Student: What makes this site hard to bind? The target is an Rrf2 family transcriptional regulator from Chloroflexota, and I have its sequence and a starting minibinder.
Target: MSMQITNQADYALRSMLYIAKYAENQLIPSNIIAEEMQISRIFLSRINSQLVNAGLIRTRRGARGGVMLAKPAADISVYDVVTTIDGPVTLIDCIADPETCPLSPDCPYRSFWEETQSALITRMKAVSLQDLLANTGKVGLGLSSQPVS
Starting binder: SKGKSPEEIIQIVKKKVEKDSDAVLEVLERARSLDDLYDLLEELAQYAKEHKNKELMEMMDEIEDILADGDYSSLQELVEELRSFIEKRKKQQ

Predicted complex (target, then binder):
């Protein structure tokens, strides 16, 4: 709903990047991911269940179990991950619900927000996990628990 | 029209039951969706930590281990898994 993704979506993005880096062709235990992200295993299980249901990862139970990508990192966009967790990208209520705007249907800001939202969605769809992994050598991306603003 | 928060539900559950395993079973019966169950389980785990309830903390840690690497597509699937855990745990005690 807001211009800010949820903490759940943020951690899903971080988790997916970790999985893309270390578990594209092998399973990695979810406990390792939970420890790296410093989140509860319940919280991670919820995220992973959503990602499995969306076809982004696979899981296997048991001592040799874990998670891995369900399809190539190049075929998973930032949009796919964010919308799996947070649902549709909506910058302002009046795009999703025109009745919330007192100026509707003649609101002069509507086309601006619609075009801005479309541009954001287009960009999110254009960036894959593989693209992000390619950038780690340039910016020293580590999968750390560093705070985000 | 709005339902009770997960925190409010856990307070009600803990007042209703004497045993920690019964608290988990009550959570399973109250959950209305998979998301609702995850919310309730996280709140129950937080409740255990805040009240320093060692037995409930251990039970929730075991539940977290069960959930690790699992995938659940429906409320019933997760409920059945956790009911099985509770029955096994009662038998071992």

Tutor: It mixes two demands. The target shows arginines, Arg41, Arg46 and Arg61, which call for negative charge. Between them lie greasy Ile42 and Phe43 and small polar residues such as Ser30, Ser45 and Ser49, which call for close packing and hydrogen bonds. The starting binder answers with acids on three helices, plus Tyr38 on helix 3 and a loop around Asp69 and Tyr72. Everything here, structures and outcomes alike, is computed: we discuss modelled shifts in binding, and none has been measured.

Student: First candidate: Tyr38Lys + Asp71Pro, on helix 3 and in the loop. Up, down, or flat: predicted binding after both mutations?

Tutor: Down. The starting binder's Tyr38 hydrogen-bonds to target Ser45 and Ser49 and lies against Ser45 and Arg46, while Asp71 touches Val52 and hydrogen-bonds to Thr59. With both replaced, the model finds no placement it trusts. Lysine probably suits position 38 poorly because it brings positive charge beside Arg46, but the proline may share the blame. The starting design remains the incumbent.

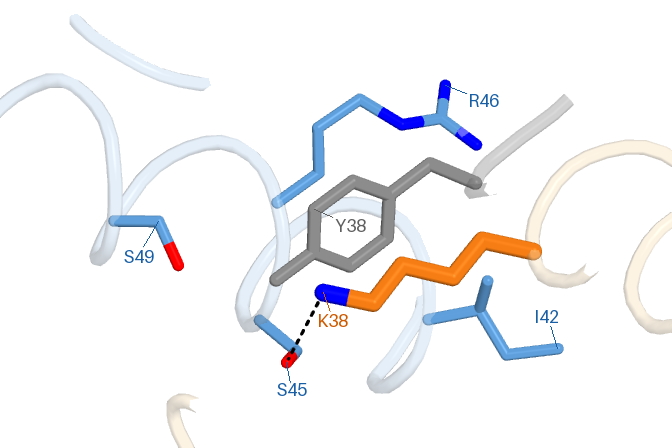
Close-up of Tyr38Lys, with the old side chain gray, the new one orange, and target residues Ile42, Ser45, Arg46 and Ser49 blue. In every panel, a dashed line is a polar contact in that particular model; only those that persist from model to model count as bonds in the text.

Student: Next, Asp35Asn + Asp69Glu, on helix 3 and in the loop. Determine whether predicted binding rises.

Tutor: No, it stays flat. Asp35 has a salt bridge with target Arg46; neutral asparagine makes only slight contact there. Asp69 hydrogen-bonds to Ser30, side chain and backbone, and sits on Gly66; the longer glutamate leans on Arg61 instead. Some helix 3 contacts, including Tyr38 with Ser45, also go. Those losses would suggest a drop, so the contacts don't explain the level result. The incumbent stays.

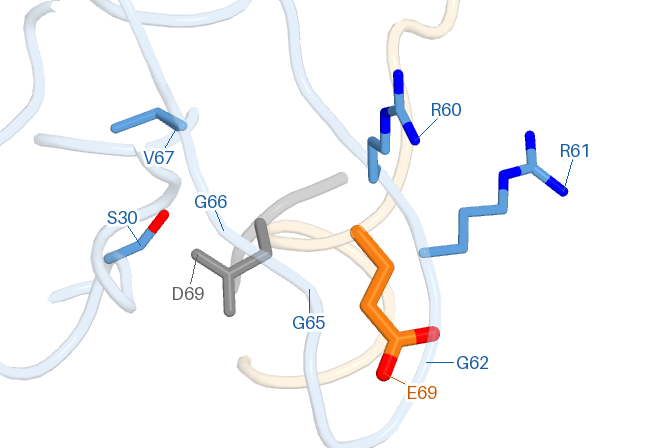
Close-up of Asp69Glu, with target residues Ser30, Arg60, Arg61, Gly62, Gly65, Gly66 and Val67.

Student: Now two loop mutations, Asp69Arg + Tyr72Leu. Answer with up, down, or flat: how does this candidate affect predicted binding?

Tutor: Down. In the incumbent, Asp69 holds Ser30, and Tyr72 packs against target Arg61 while its backbone hydrogen-bonds to Ser49. The model can't place the altered loop reliably. A likely reason is that arginine at 69 adds positive charge near the target's own Arg61, though the pair doesn't separate that from the loss of the tyrosine ring. The incumbent is unchanged.

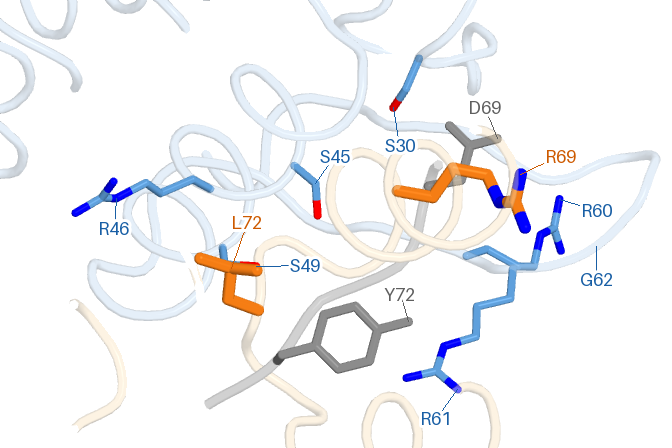
Close-up of Asp69Arg and Tyr72Leu, the variant laid onto the earlier design's pose, with target residues Ser30, Ser45, Arg46, Ser49, Arg60, Arg61 and Gly62.

Student: What about Met60Leu + Tyr72Arg? Met60 is on helix 4. Describe the change in predicted affinity.

Tutor: Predicted affinity falls. Met60 only grazes target Ile42, whereas Tyr72 rests on Arg61. Again there is no dependable pose. Arginine at 72 probably meets repulsion from Arg61, but the two mutations aren't tested apart. Neither is kept.

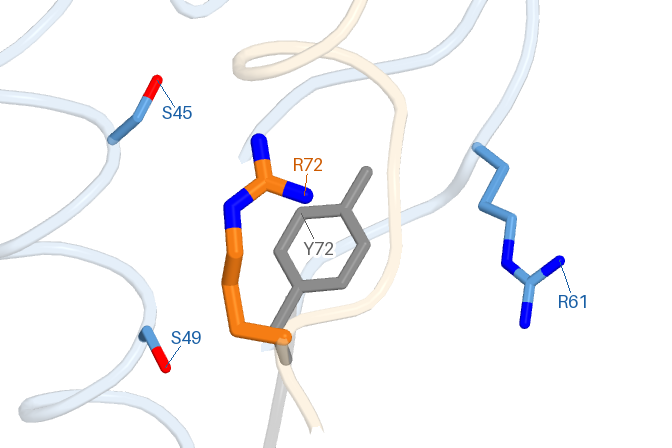
Close-up of Tyr72Arg, with target residues Ser45, Ser49 and Arg61.

Student: Ser73Thr + Glu81Asp comes next, in the loop and on helix 5. Is binding predicted to be lost?

Tutor: No, it's preserved, at about the same level. Residue 73 has a faint contact with target Asn53 before and after. Glu81 has a salt bridge with Arg61, and aspartate, one carbon shorter, makes no steady contact. Perhaps the loss is tolerated because the incumbent's Glu77 also pairs with Arg61. With no gain, the incumbent stands.

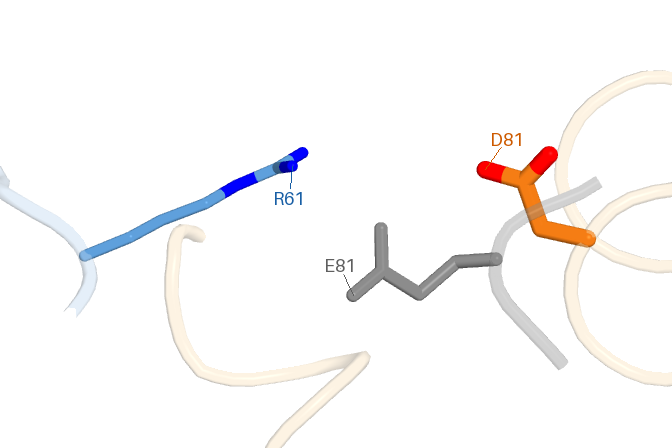
Close-up of Glu81Asp, with target residue Arg61.

Student: Then Tyr38His + Glu64Met, on helices 3 and 4. Up, down, or flat, by prediction?

Tutor: Down. Tyr38 gives up its place by Ser45, Ser49 and Arg46, and Glu64 gives up a salt bridge with target Arg41 along with packing on Arg41 and Ile42. The model offers no firm pose for either replacement. Methionine can be greasy against Ile42 but can't answer Arg41's charge, which may be part of the cost. Histidine's share is unknown. The incumbent holds.

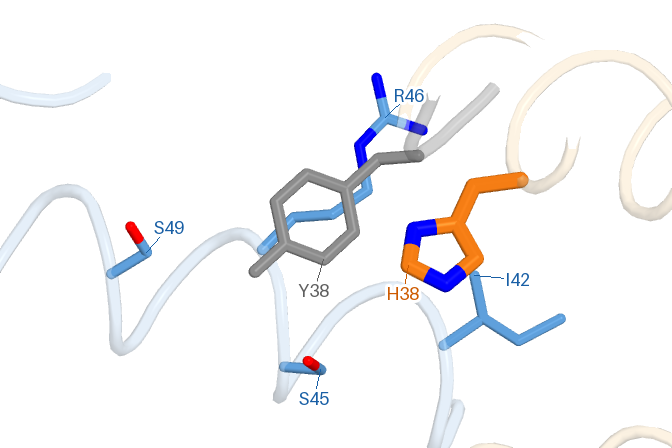
Close-up of Tyr38His, with target residues Ile42, Ser45, Arg46 and Ser49.

Student: Consider Glu64Arg + Asp69Ser. Determine whether predicted binding rises.

Tutor: No, it falls. The first mutation swaps an acid paired with target Arg41 for a base; the second shortens a side chain that hydrogen-bonds to Ser30. Neither new residue gets a reliable position. Arginine facing arginine should repel, a plausible reason, although the serine could contribute too. Both are dropped.

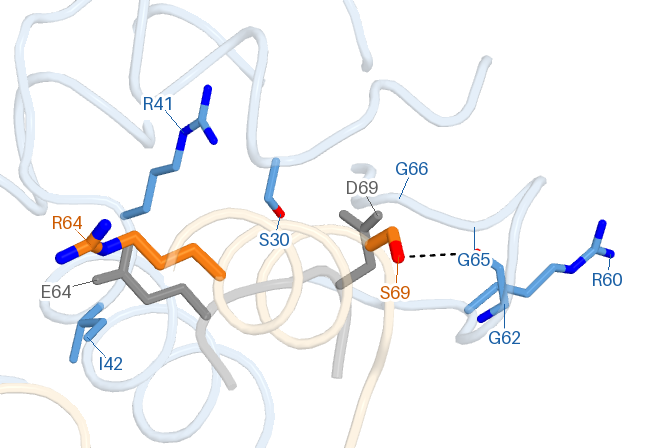
Close-up of Asp69Ser and Glu64Arg, with target residues Ser30, Arg41, Ile42, Arg60, Gly62, Gly65 and Gly66.

Student: Tyr38Phe + Ala68Asp: one hydroxyl removed on helix 3, one acid added in the loop. Answer with up, down, or flat for predicted binding.

Tutor: Up. Phe38 loses the hydrogen bonds to target Ser45 and Ser49 but still packs on Ser45 and Arg46. Ala68 barely meets Asn31; Asp68 forms a salt bridge with Arg41, and its backbone hydrogen-bonds to Ser30. Asp61 loses its own bridge to Arg41. The new acid near Arg41 is a reasonable explanation, but the pair can't prove it. Both mutations carry forward in a new incumbent.

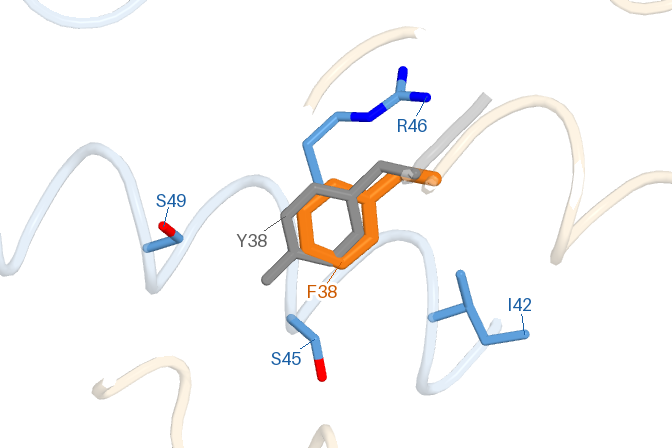
Close-up of Tyr38Phe, with target residues Ile42, Ser45, Arg46 and Ser49.

Student: On that incumbent, Ala45Asn + Arg89Phe, on helices 3 and 5. Describe the change in predicted affinity.

Tutor: Predicted affinity rises, by a large margin. Ala45 just brushes target Ile42; the larger asparagine packs on it. Residue 89 has no steady target contact in either form. Elsewhere, Phe38 now also packs on Ser49, and the backbone of Ile66 hydrogen-bonds to Arg61. These gains fit the direction, but they don't clearly account for its size or show which mutation matters. Both join the incumbent.

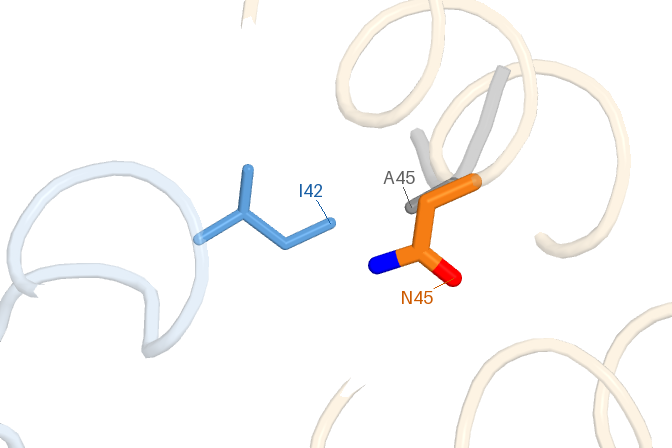
Close-up of Ala45Asn, with target residue Ile42.

Student: Glu42Asp + Glu64Val, on helices 3 and 4. Is binding predicted to be lost?

Tutor: Yes, it declines sharply. Asp42 keeps both the hydrogen bond to target Ser40 and the packing on Ile42. Val64 still packs on Arg41 and Ile42 but has no charge for a salt bridge. The whole pose shifts, and Asp65 loses its bridge to Arg41 as well. Weaker charge pairing at Arg41 is the likelier reason, though the pair leaves it unproven. The incumbent stays put.

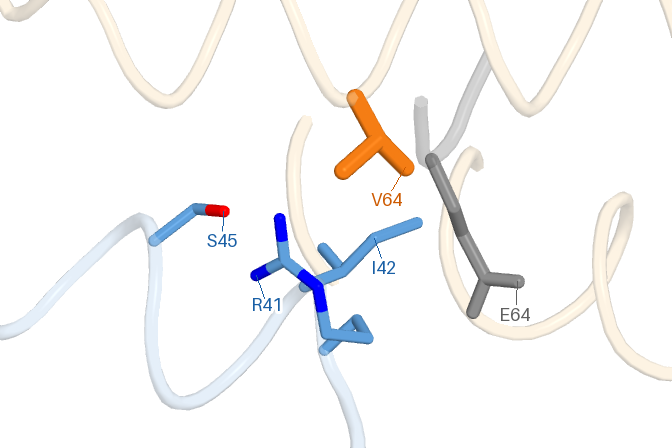
Close-up of Glu64Val, with target residues Arg41, Ile42 and Ser45.

Student: Phe38Tyr + Ile66Met restores the hydroxyl and changes a helix 4 residue. Up, down, or flat in the predictions?

Tutor: Down. Tyr38 regains hydrogen bonds to target Ser45 and Ser49 and keeps packing on Ile42, Ser45 and Arg46. Met66 loses the backbone hydrogen bond to Arg61, and Tyr72 no longer packs on Asn48 or Ser49. So the regained hydrogen bonds don't make up for whatever is lost, and the pair doesn't say which mutation costs more. Phe38 and Ile66 remain.

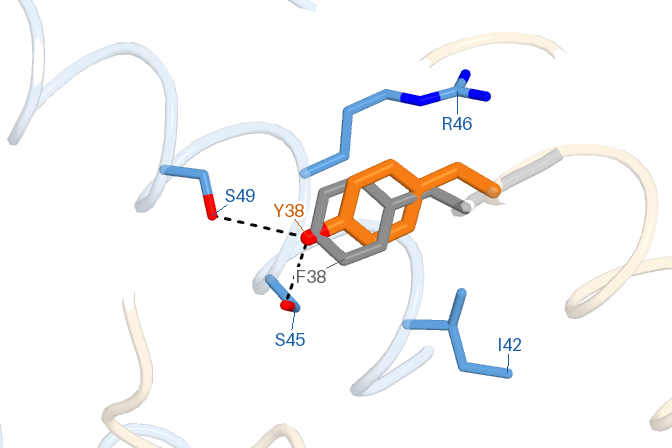
Close-up of Phe38Tyr, with target residues Ile42, Ser45, Arg46 and Ser49.

Student: Leu67Asn + Asp68His, where helix 4 runs into the loop. Determine whether predicted binding rises.

Tutor: No, it falls, and by a lot. Leu67 lightly touches target Ile42 and Ser45, and Asp68 has its salt bridge with Arg41. The model can't settle the variant. Histidine lacks the negative charge that Arg41 favors, a probable factor, but polar asparagine replaces a greasy residue at the same time. The incumbent is kept.

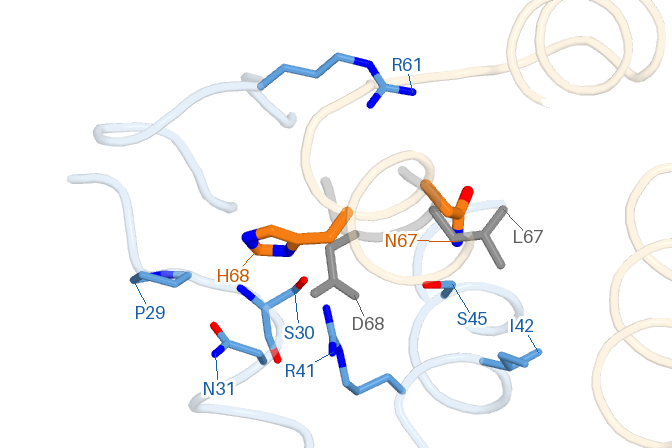
Close-up of Asp68His and Leu67Asn, the variant laid onto the earlier design's pose, with target residues Pro29, Ser30, Asn31, Arg41, Ile42, Ser45 and Arg61.

Student: A single mutation now, Glu42Leu on helix 3. Answer with up, down, or flat for predicted binding.

Tutor: Down, steeply. Leu42 packs on target Ile42 and Phe43, more greasy contact than Glu42 makes, but it can't hydrogen-bond to Ser40. Here the effect belongs to one mutation. The lost polar contact probably matters more than the added packing, and some loop contacts disappear too. Glu42 stays in the incumbent.

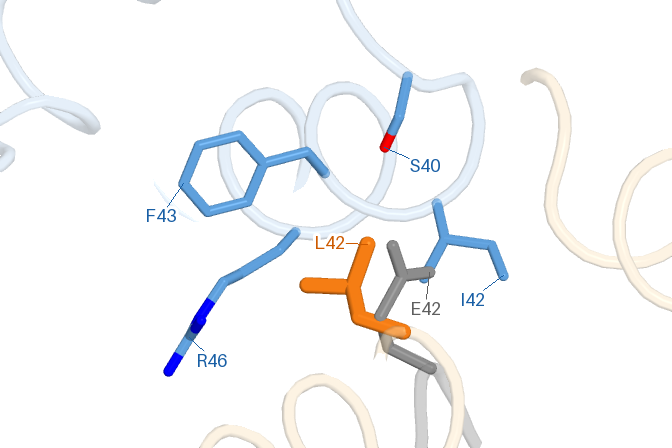
Close-up of Glu42Leu, with target residues Ser40, Ile42, Phe43 and Arg46.

Student: Another single one: Asp65Ile on helix 4. Describe the change in predicted affinity.

Tutor: Predicted affinity falls heavily. Asp65 forms a salt bridge with target Arg41, and isoleucine, being uncharged, cannot. No trustworthy pose emerges. Losing that charge is the simplest explanation, even with other acids nearby. Asp65 stays.

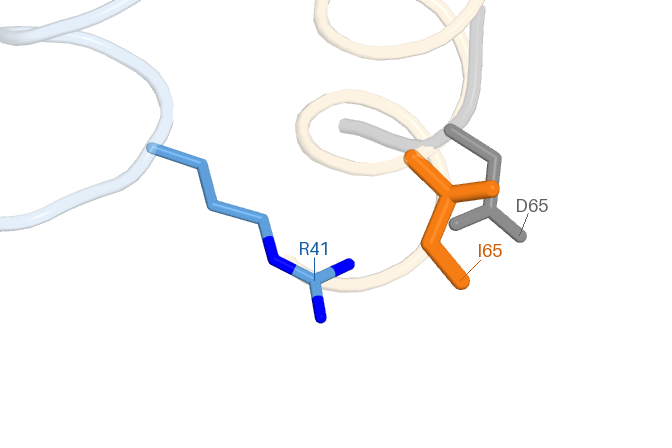
Close-up of Asp65Ile, with target residue Arg41.

Student: And Tyr72Thr, alone in the loop. Is binding predicted to be lost?

Tutor: Yes, with a large decline. In the incumbent, Tyr72 packs on target Asn48, Ser49 and Val52; threonine barely reaches Ser49. Asp69 also loses its hydrogen bonds to Ser30. Threonine is probably too small to cover the surface the ring covers. Tyr72 is retained.

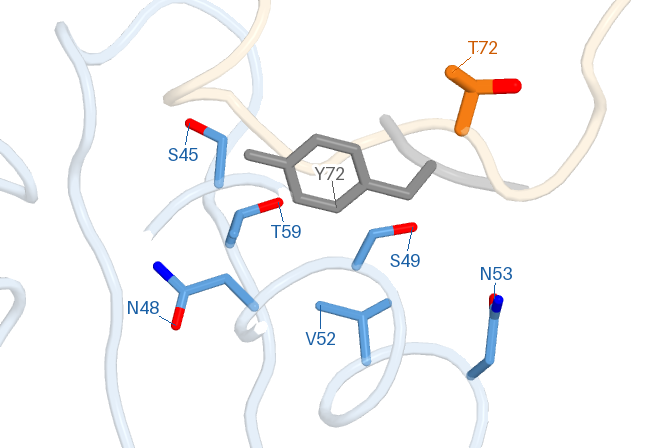
Close-up of Tyr72Thr, with target residues Ser45, Asn48, Ser49, Val52, Asn53 and Thr59.

Student: Asp35Leu, on helix 3, trades an acid for a greasy residue. Up, down, or flat, as predicted?

Tutor: Up. Asp35 packs on target Arg46 and forms a salt bridge with it; Leu35 gives up the bridge and packs on both Arg46 and Gln50. Asp39 still pairs with Arg46, so that charge isn't left unanswered, which may be why the exchange pays. Leu41 also packs on Ile42. The mutation is carried forward.

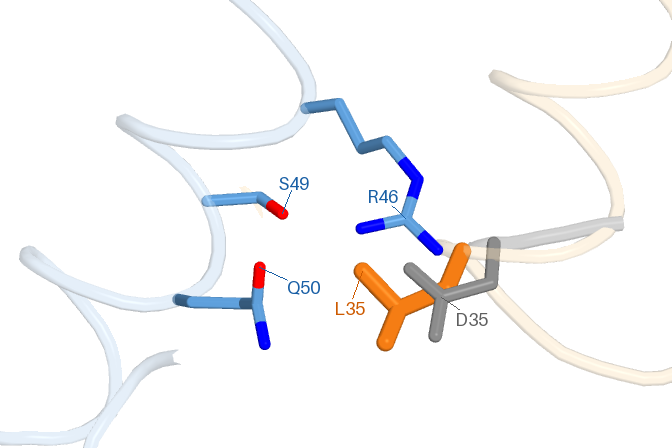
Close-up of Asp35Leu, with target residues Arg46, Ser49 and Gln50.

Student: So which design is the overall best?

Tutor: This one. It carries Asp35Leu, Tyr38Phe, Ala45Asn, Ala68Asp and Arg89Phe, and it is predicted to bind far better than the start.
Final binder: SKGKSPEEIIQIVKKKVEKDSDAVLEVLERARSLLDLFDLLEELNQYAKEHKNKELMEMMDEIEDILDDGDYSSLQELVEELRSFIEKFKKQQ

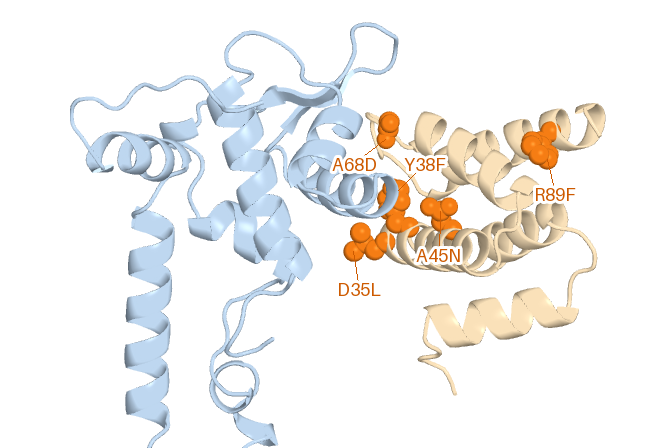
The whole final complex, target pale blue and binder pale orange, with side chains that differ from the start as orange spheres.

Student: What does this target want from a binder?

Tutor: The predictions favor acids around target Arg41. Asp65 has the clearest support, since replacing it alone is costly. Glu64 and Asp68 look important too, but their evidence comes from paired mutations. Glu42 should keep its polar contact with Ser40: leucine alone fails there, while aspartate is never tested by itself.

Position 72 favors a large aromatic ring, as the threonine result shows directly. Position 38 seems to prefer phenylalanine, with the caveat that every test there is paired. Position 35 does well with leucine while Asp39 covers Arg46. Asparagine at 45 is promising but unisolated. At 69, aspartate is the safe choice: arginine and serine appear in losing pairs, glutamate in a neutral one.

Avoid putting positive charge opposite the arginines, and avoid trading a working polar contact for grease. Lysine at 38 and arginine at 64, 69 or 72 all sit in losing pairs, which is suggestive rather than conclusive. Whether the final design truly binds remains unknown.